User: The target is a type II toxin-antitoxin system PemK/MazF family toxin from Neglectibacter timonensis, and the binder is a nanobody. Both the structures and the binding outcomes discussed here are computed from modelled complexes, not measured.
Target sequence: MIDVTIQTGDMYWCDLGAGGDSDKIRKMRPVIVVKCEQNSTLAHVVPLTGNPHKPRNLRHITIMGYGLHKPSTTLIEQVCLVEKASLNGRIGSIRGTEELEQILTCLAQYFSPDAA
Starting nanobody sequence: QVQLVETGGGSVQAGDSLTLSCAASERISSFNRVGWYRQVPGKEREPVAALLIADDATNYADSVEGRFTISRDNAKNTMYLRMSSLKPEDTAVYYCAAVRLSSSGTLRYYWGQGTQVTVSS

Computed backbone of the complex, before any changes:
Amino acid sequence: MIDVTIQTGDMYWCDLGAGGDSDKIRKMRPVIVVKCEQNSTLAHVVPLTGNPHKPRNLRHITIMGYGLHKPSTTLIEQVCLVEKASLNGRIGSIRGTEELEQILTCLAQYFSPDAA
Amino acid sequence: QVQLVETGGGSVQAGDSLTLSCAASERISSFNRVGWYRQVPGKEREPVAALLIADDATNYADSVEGRFTISRDNAKNTMYLRMSSLKPEDTAVYYCAAVRLSSSGTLRYYWGQGTQVTVSS
Repeated sequence: MIDVTIQTGDMYWCDLGAGGDSDKIRKMRPVIVVKCEQNSTLAHVVPLTGNPHKPRNLRHITIMGYGLHKPSTTLIEQVCLVEKASLNGRIGSIRGTEELEQILTCLAQYFSPDAA
Repeated sequence: QVQLVETGGGSVQAGDSLTLSCAASERISSFNRVGWYRQVPGKEREPVAALLIADDATNYADSVEGRFTISRDNAKNTMYLRMSSLKPEDTAVYYCAAVRLSSSGTLRYYWGQGTQVTVSS
């Protein structure tokens, strides 16, 4: 038995639960945990992609290393809520890094009333 | 104490099929997630397939989608990984895992001992 505590900045393989593909078959995607409370079954995550297509007027931060096999770009506009149980396998963590601070800043700006 | 035992590993040729089994000492329904992972020497263990207990949804790594199927048999307390169209790059030690979310919000992983799958070209 191994206990894993989920923390902000941790990266996981995750089933994002979007019921788009052929009934209930889903793909695992890498995600970063951006908000997580200790006594909740839920966490907020931002997906990562190796093949980014930038929307206009959004800044995506790219992460290299930390257990990732390739450069991976944060899709901050796709921030979503998941069950912690959907976090399949830990990739690594950017906790305590400037990259995490930049991602959280971009999220805050994304939700700004004047960020249209 | 939760125990998981993998069986069904072996050596096969590329293009063959193989089914792995994982017998659990507790009811599969007592977990939040069950799944299969694999590890190649010198690399970290990676997820292959998972089944979420609450809604029976399945998910797969890109490298195995369309070729592998996870399933369970609750009466036998067993989960399965059906692997078809096997490739040499599928060679690894395969581990089953069961995951329970604790009251403190941690993921508790229970692991099997692993079973070797070797795919020759």
The first step is R33K + L52F. In the incumbent, here the starting design, R33 in CDR1 hydrogen-bonds to N88 of the target and to the backbone of the target's A85, L87 and N88. L52 in CDR2 only grazes D15, R26, A85 and S86. Can I order this pair without worrying about losing binding?

Expert: No, binding is predicted to drop sharply, so the starting design remains the incumbent. The model finds no reliable placement for the double mutant, so there are no new contacts to read. Phenylalanine is bulkier than leucine and may crowd the site, but the pair can't say which mutation does the harm. Numbering, by the way, simply runs along each chain.

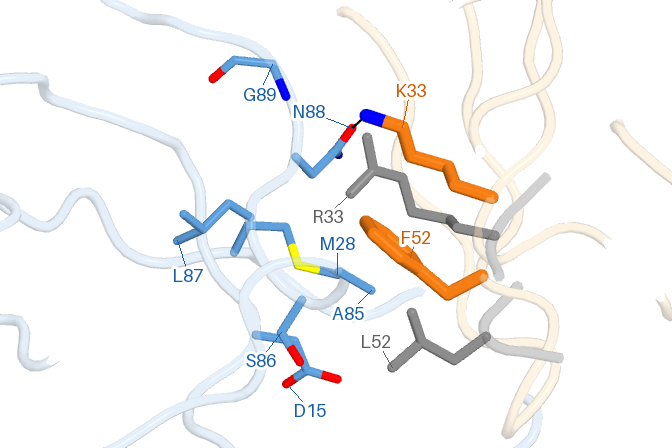
R33K + L52F, with the old side chains in gray, the new ones in orange and target residues including D15, A85, L87 and N88 in blue. Dashes in these pictures mark polar contacts in a single prediction; the discussion ignores those that don't recur across predictions.

User: Next is S102T, in CDR3. S102 has no lasting contact with the target. How does the variant fare against the incumbent?

Expert: It is predicted to fare better, and S102T becomes part of the incumbent. The contacts don't explain why: T102 doesn't reach the target either, and N32 in CDR1 even loses its packing against the target's A85.

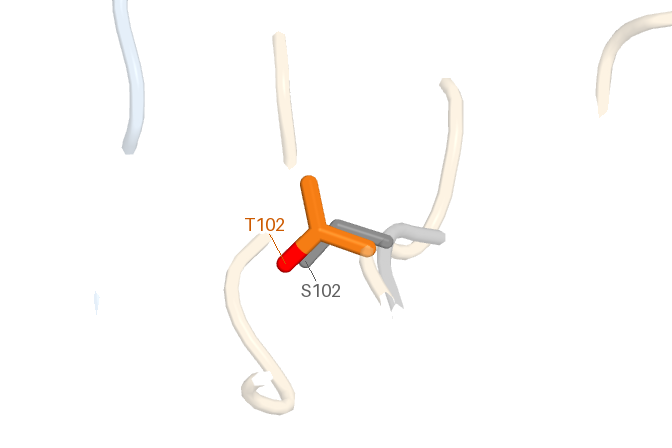
S102T, with no target residue close enough to be drawn.

User: On that new incumbent, take A57G + L107I. A57 in CDR2 lightly touches the target's K24 and R26. L107 in CDR3 pairs backbone to backbone with V4 of the target and packs against its I6 and K84. Does the pair favour binding?

Expert: It strongly disfavours binding, by prediction, and the incumbent stays. No dependable complex emerges. Isoleucine is as greasy as leucine but shaped differently, so side-chain shape may matter at 107. That is tentative, because A57G came along with it.

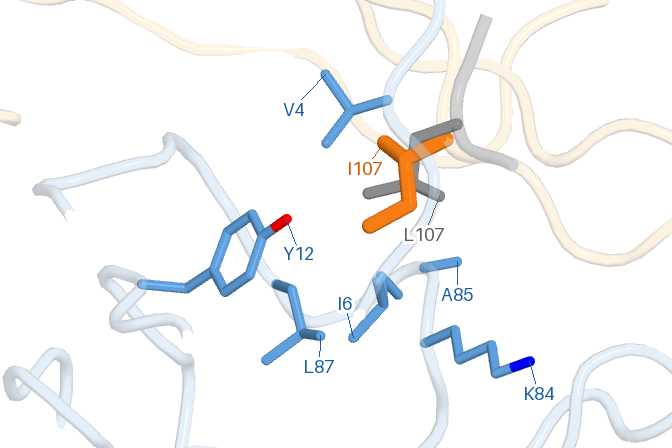
L107I, with the target's V4, I6, K84 and A85 among the residues drawn.

User: What about N59D? N59 in CDR2 packs against D15, R26 and M28 of the target and hydrogen-bonds to its N88. Is it safe to order?

Expert: Not if you want to keep binding, which is predicted to weaken. The incumbent is unchanged. D59 holds on to the same packing and the hydrogen bond to N88, but it puts a negative charge close to the target's D15, also negative. That repulsion is the likely cost.

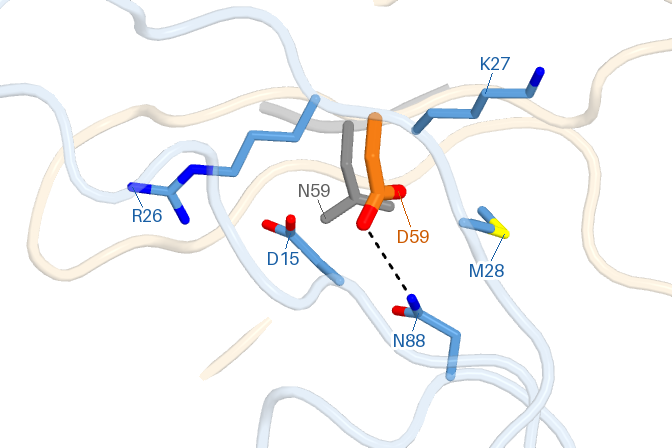
N59D, with the target's D15, R26, M28 and N88 among the residues drawn.

User: Now S104G + Y109A, both in CDR3. S104 grazes the target's Q38. Y109 pairs through its backbone with I2, packs against V4, and its side chain hydrogen-bonds to the backbone of N88. How does this one compare?

Expert: Much worse, according to the prediction, so the incumbent holds. The modelled complex is no longer trustworthy. Alanine has neither the ring nor the hydroxyl of tyrosine, which probably matters more than losing a grazing serine, though the two mutations weren't separated.

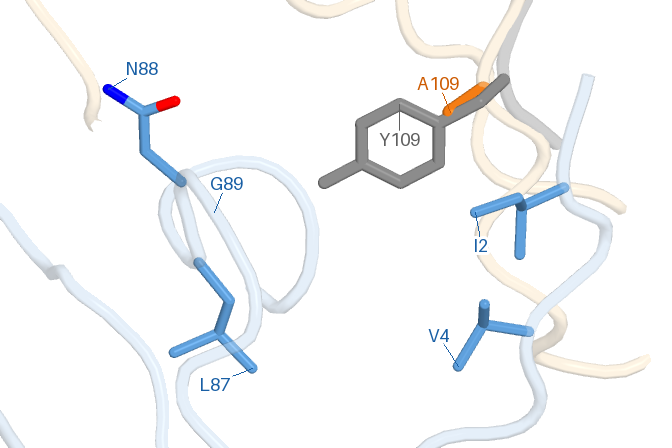
Y109A, with the target's I2, V4, L87 and N88 among the residues drawn.

User: A50 in CDR2 is small and just brushes M28 and N88 of the target. Would A50F favour or disfavour binding?

Expert: It is predicted to disfavour binding by a wide margin, and it isn't carried forward. The model can't place the variant with confidence. A large aromatic ring probably doesn't fit where alanine sat.

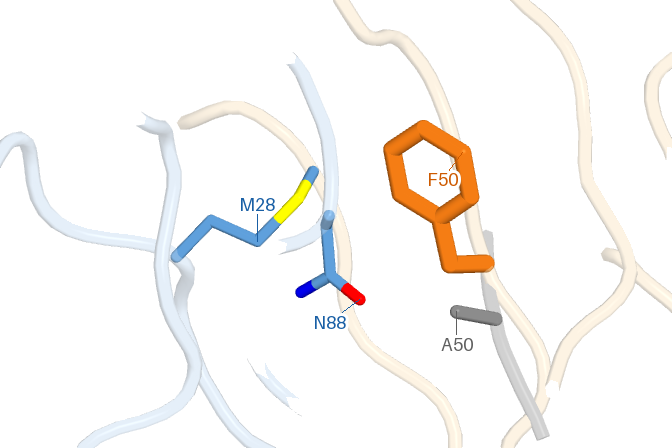
A50F, with the target's M28 and N88.

User: Back to CDR1 with R33F. R33 still makes the hydrogen bonds to N88 and to the backbone of A85, L87 and N88. Can I order it without risking binding?

Expert: No, a large loss is predicted, and R33 stays in the incumbent. No believable arrangement comes out of the model. Phenylalanine has no charge and can't form side-chain hydrogen bonds, so it can't replace what R33 was doing for the target's backbone.

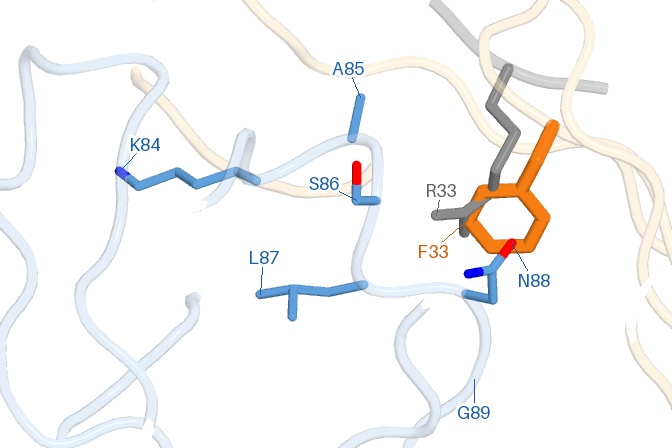
R33F, with the target's A85, L87 and N88 among the residues drawn.

User: Try N59W, then. N59 packs on the target's D15, R26 and M28 and hydrogen-bonds to N88. How would tryptophan do there, briefly?

Expert: Far worse than the incumbent, by prediction, so N59 stays. The variant has no reliable complex of its own. Tryptophan is much larger than asparagine and lacks its amide, so both size and lost polarity could be to blame.

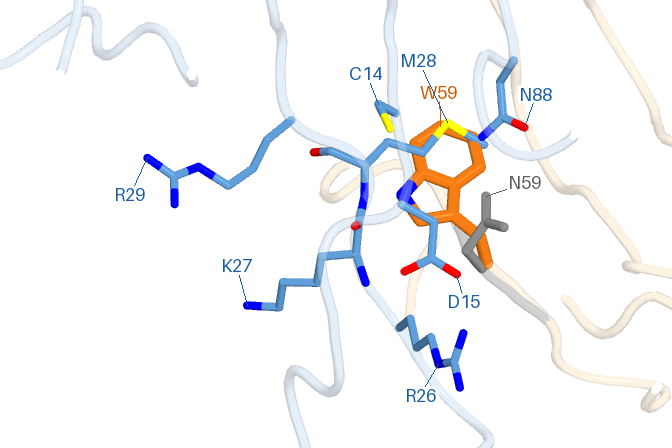
N59W, laid onto the earlier design's placement, with the target's D15, R26, M28 and N88 among the residues drawn.

User: Next, D56N + Y110R. D56 in CDR2 has no steady contact with the target, while Y110 in CDR3 packs against M1. Does this favour binding?

Expert: The prediction says it disfavours binding, and the incumbent stands. N56 makes no steady contact either, and R110 loses the packing on the target's M1. Swapping an aromatic ring for a charged chain beside a greasy methionine is a plausible cause, though D56N can't be cleared.

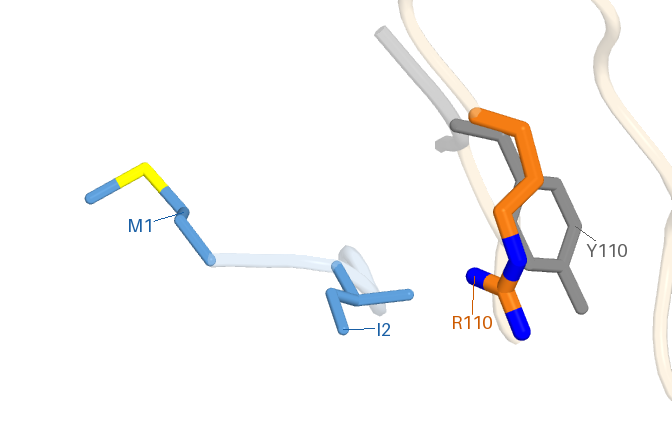
Y110R, with the target's M1 and I2.

User: Since A50 only brushes M28 and N88, could A50Y be ordered safely? Tyrosine at least brings a hydroxyl.

Expert: No, binding is expected to fall steeply, and A50 is kept. Again the model offers no dependable complex. The hydroxyl doesn't rescue it, which fits the idea that bulk is the problem at position 50.

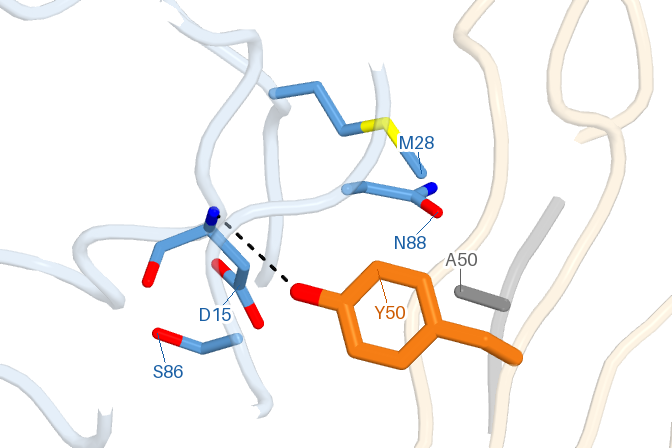
A50Y, with the target's D15, M28, S86 and N88.

User: Consider L107S + R108L in CDR3. L107 pairs with V4's backbone and packs on I6 and K84. R108 packs on M1 and D3 and forms a salt bridge with D3. How does the pair fare?

Expert: Much worse than the incumbent, as predicted, and it is dropped. No arrangement is modelled with confidence. The pair puts a polar residue where a greasy one was and a greasy one where a charge was, so either change could hurt.

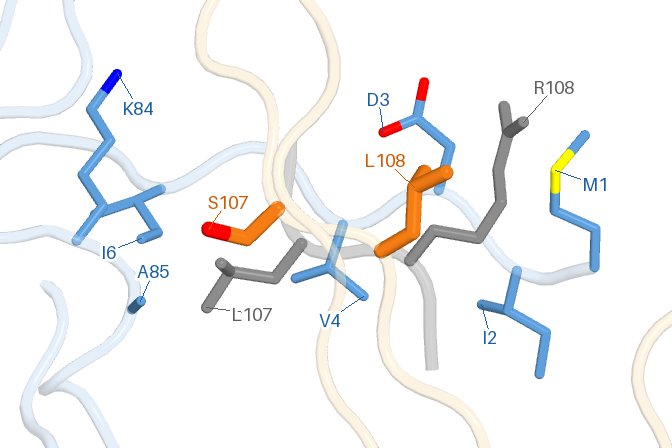
L107S + R108L, with the target's M1, D3, V4, I6 and K84 among the residues drawn.

User: Then R108Y alone, giving up the R108 that bridges to the target's D3 and packs on M1. Favourable or not?

Expert: Unfavourable, and the predicted loss is large, so R108 remains. The variant's complex can't be modelled reliably. Tyrosine could still pack, but it has no positive charge to pair with D3, the likeliest reason for the loss.

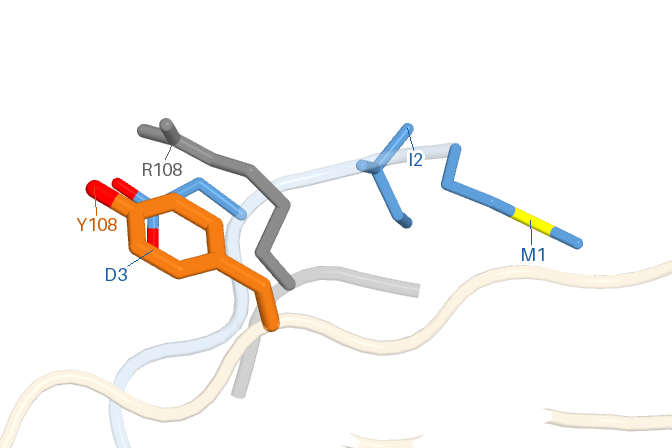
R108Y, with the target's M1, I2 and D3.

User: And R108Y + Y109V? That also replaces Y109, with its backbone pairing to I2, packing on V4 and hydrogen bond to the backbone of N88. Is it orderable without losing binding?

Expert: No, a large drop is predicted here too, and the incumbent is untouched. There is no credible complex to inspect. R108Y already fails alone, so this pair says little about Y109V, although valine can't make tyrosine's side-chain hydrogen bond.

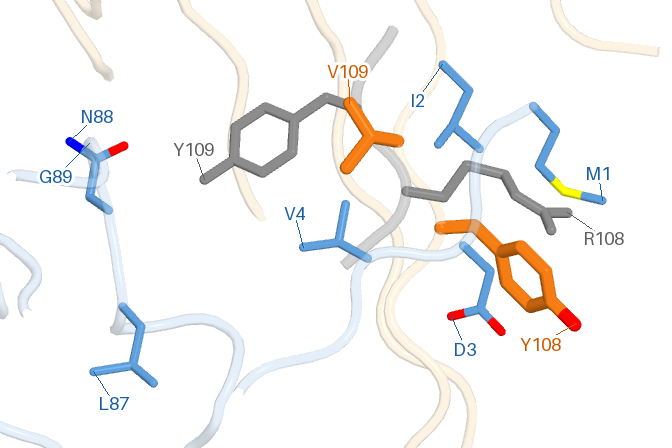
R108Y + Y109V, with the target's D3, V4, L87 and N88 among the residues drawn.

User: Let me return to R33K, this time without L52F. R33 hydrogen-bonds to N88 and to the backbone of A85, L87 and N88. How does the single mutation compare?

Expert: It is predicted to fare better, and K33 joins the incumbent. K33 keeps the hydrogen bonds to N88 and to the backbone of A85 and L87, and packs on A85. Lysine preserves the positive charge and hydrogen bonding that phenylalanine lacked. This also casts suspicion on L52F in the first step, though that pair was tried without S102T.

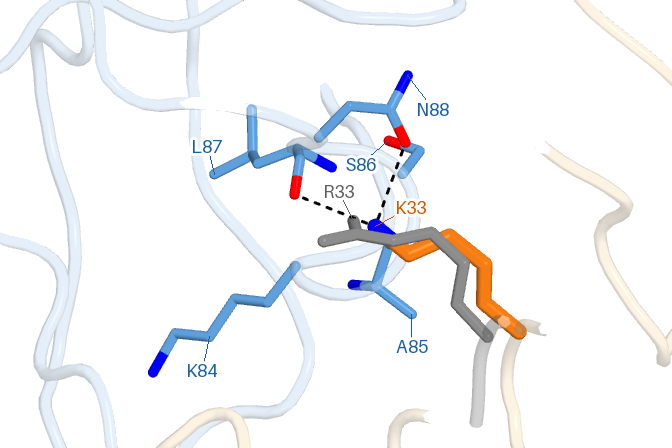
R33K, with the target's A85, L87 and N88 among the residues drawn.

User: From there, K33S + T106S. K33 has the contacts you just described, and T106 in CDR3 skims D3, V4 and T5 of the target. Does the pair favour binding?

Expert: No, it is predicted to disfavour it heavily, and K33 stays. The model gives no firm placement. Serine is polar but short and uncharged, so it probably can't stand in for lysine, with T106S as a possible contributor.

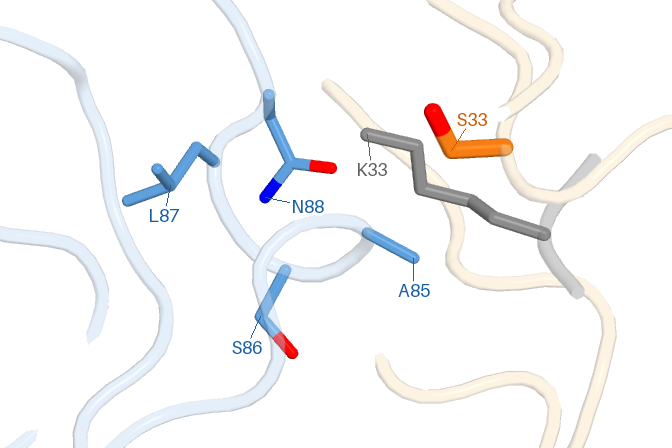
K33S, with the target's A85, S86, L87 and N88.

User: Now D55K + A57R in CDR2. D55 forms a salt bridge with the target's R26, and A57 packs against that same R26. Can I order this pair without fearing a loss?

Expert: Yes, binding is predicted to improve, and both mutations enter the incumbent. The bridge to R26 is gone, but R57 forms a new one with the target's D15. K55 comes near E83, and L52 now packs on A85. Positive charge facing the target's acids is the likely benefit, shared between two mutations that weren't tested apart.

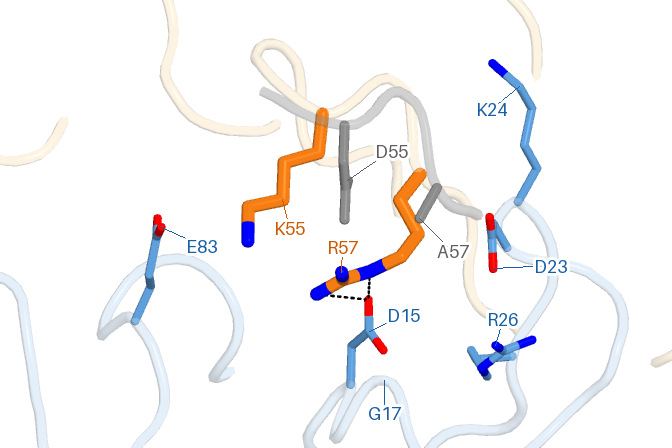
D55K + A57R, with the target's D15, R26 and E83 among the residues drawn.

User: With CDR2 changed, is A50F worth another look? A50 still only brushes M28 and N88. How does it fare now?

Expert: Worse than the incumbent, by prediction, so A50 stays. This time the complex can be read: F50 packs on M28 and N88, but Y37 and N59 lose packing on N88 and R26 respectively, and Y109 loses its hydrogen bond to N88's backbone. The large ring seems to gain its contacts at its neighbours' expense.

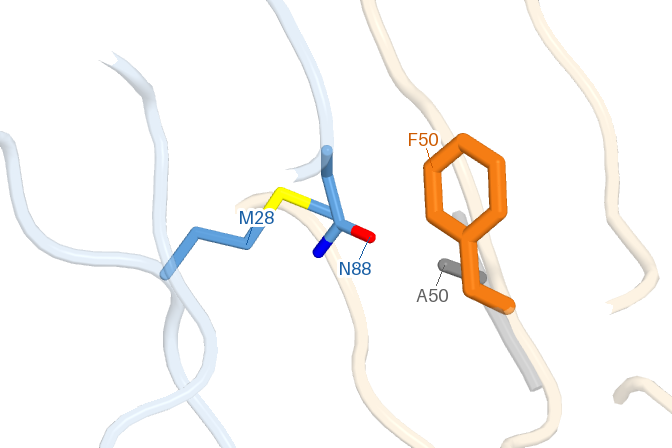
A50F in the later background, with the target's M28 and N88.

User: Which design ends up as the overall best?

Expert: The one carrying S102T, R33K, D55K and A57R, predicted to bind far better than the starting design.
Final nanobody sequence: QVQLVETGGGSVQAGDSLTLSCAASERISSFNKVGWYRQVPGKEREPVAALLIAKDRTNYADSVEGRFTISRDNAKNTMYLRMSSLKPEDTAVYYCAAVRLTSSGTLRYYWGQGTQVTVSS

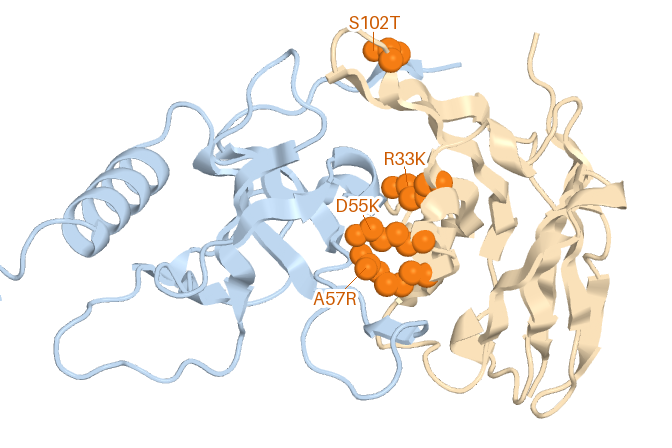
The whole final complex, with the target in pale blue, the binder in pale orange and the side chains that differ from the start as orange spheres.

User: So what does this target want from a binder?

Expert: The predictions favor a positive, hydrogen-bonding side chain at 33, reaching the target's N88 and the backbone of A85 and L87. Lysine does better than arginine there, while phenylalanine fails and serine fails alongside T106S. At 108, they favor keeping arginine opposite the target's D3, since tyrosine alone is costly.

In CDR2, position 50 should stay small, as both aromatics tried there lose. Position 59 suits a modest, neutral, polar asparagine: avoid an acid near D15, and avoid tryptophan's bulk. Positive residues at 55 and 57 look helpful near the target's E83 and D15, but only as a pair.

Along CDR3, the safer course is to keep leucine at 107, against V4, I6 and K84, and tyrosine at 109, against I2, V4 and N88. Tyrosine at 110, against M1, also looks worth keeping. Changes at those three were only tried in combination, so these lessons are less certain. Threonine at 102 is favored too, for reasons the contacts don't show.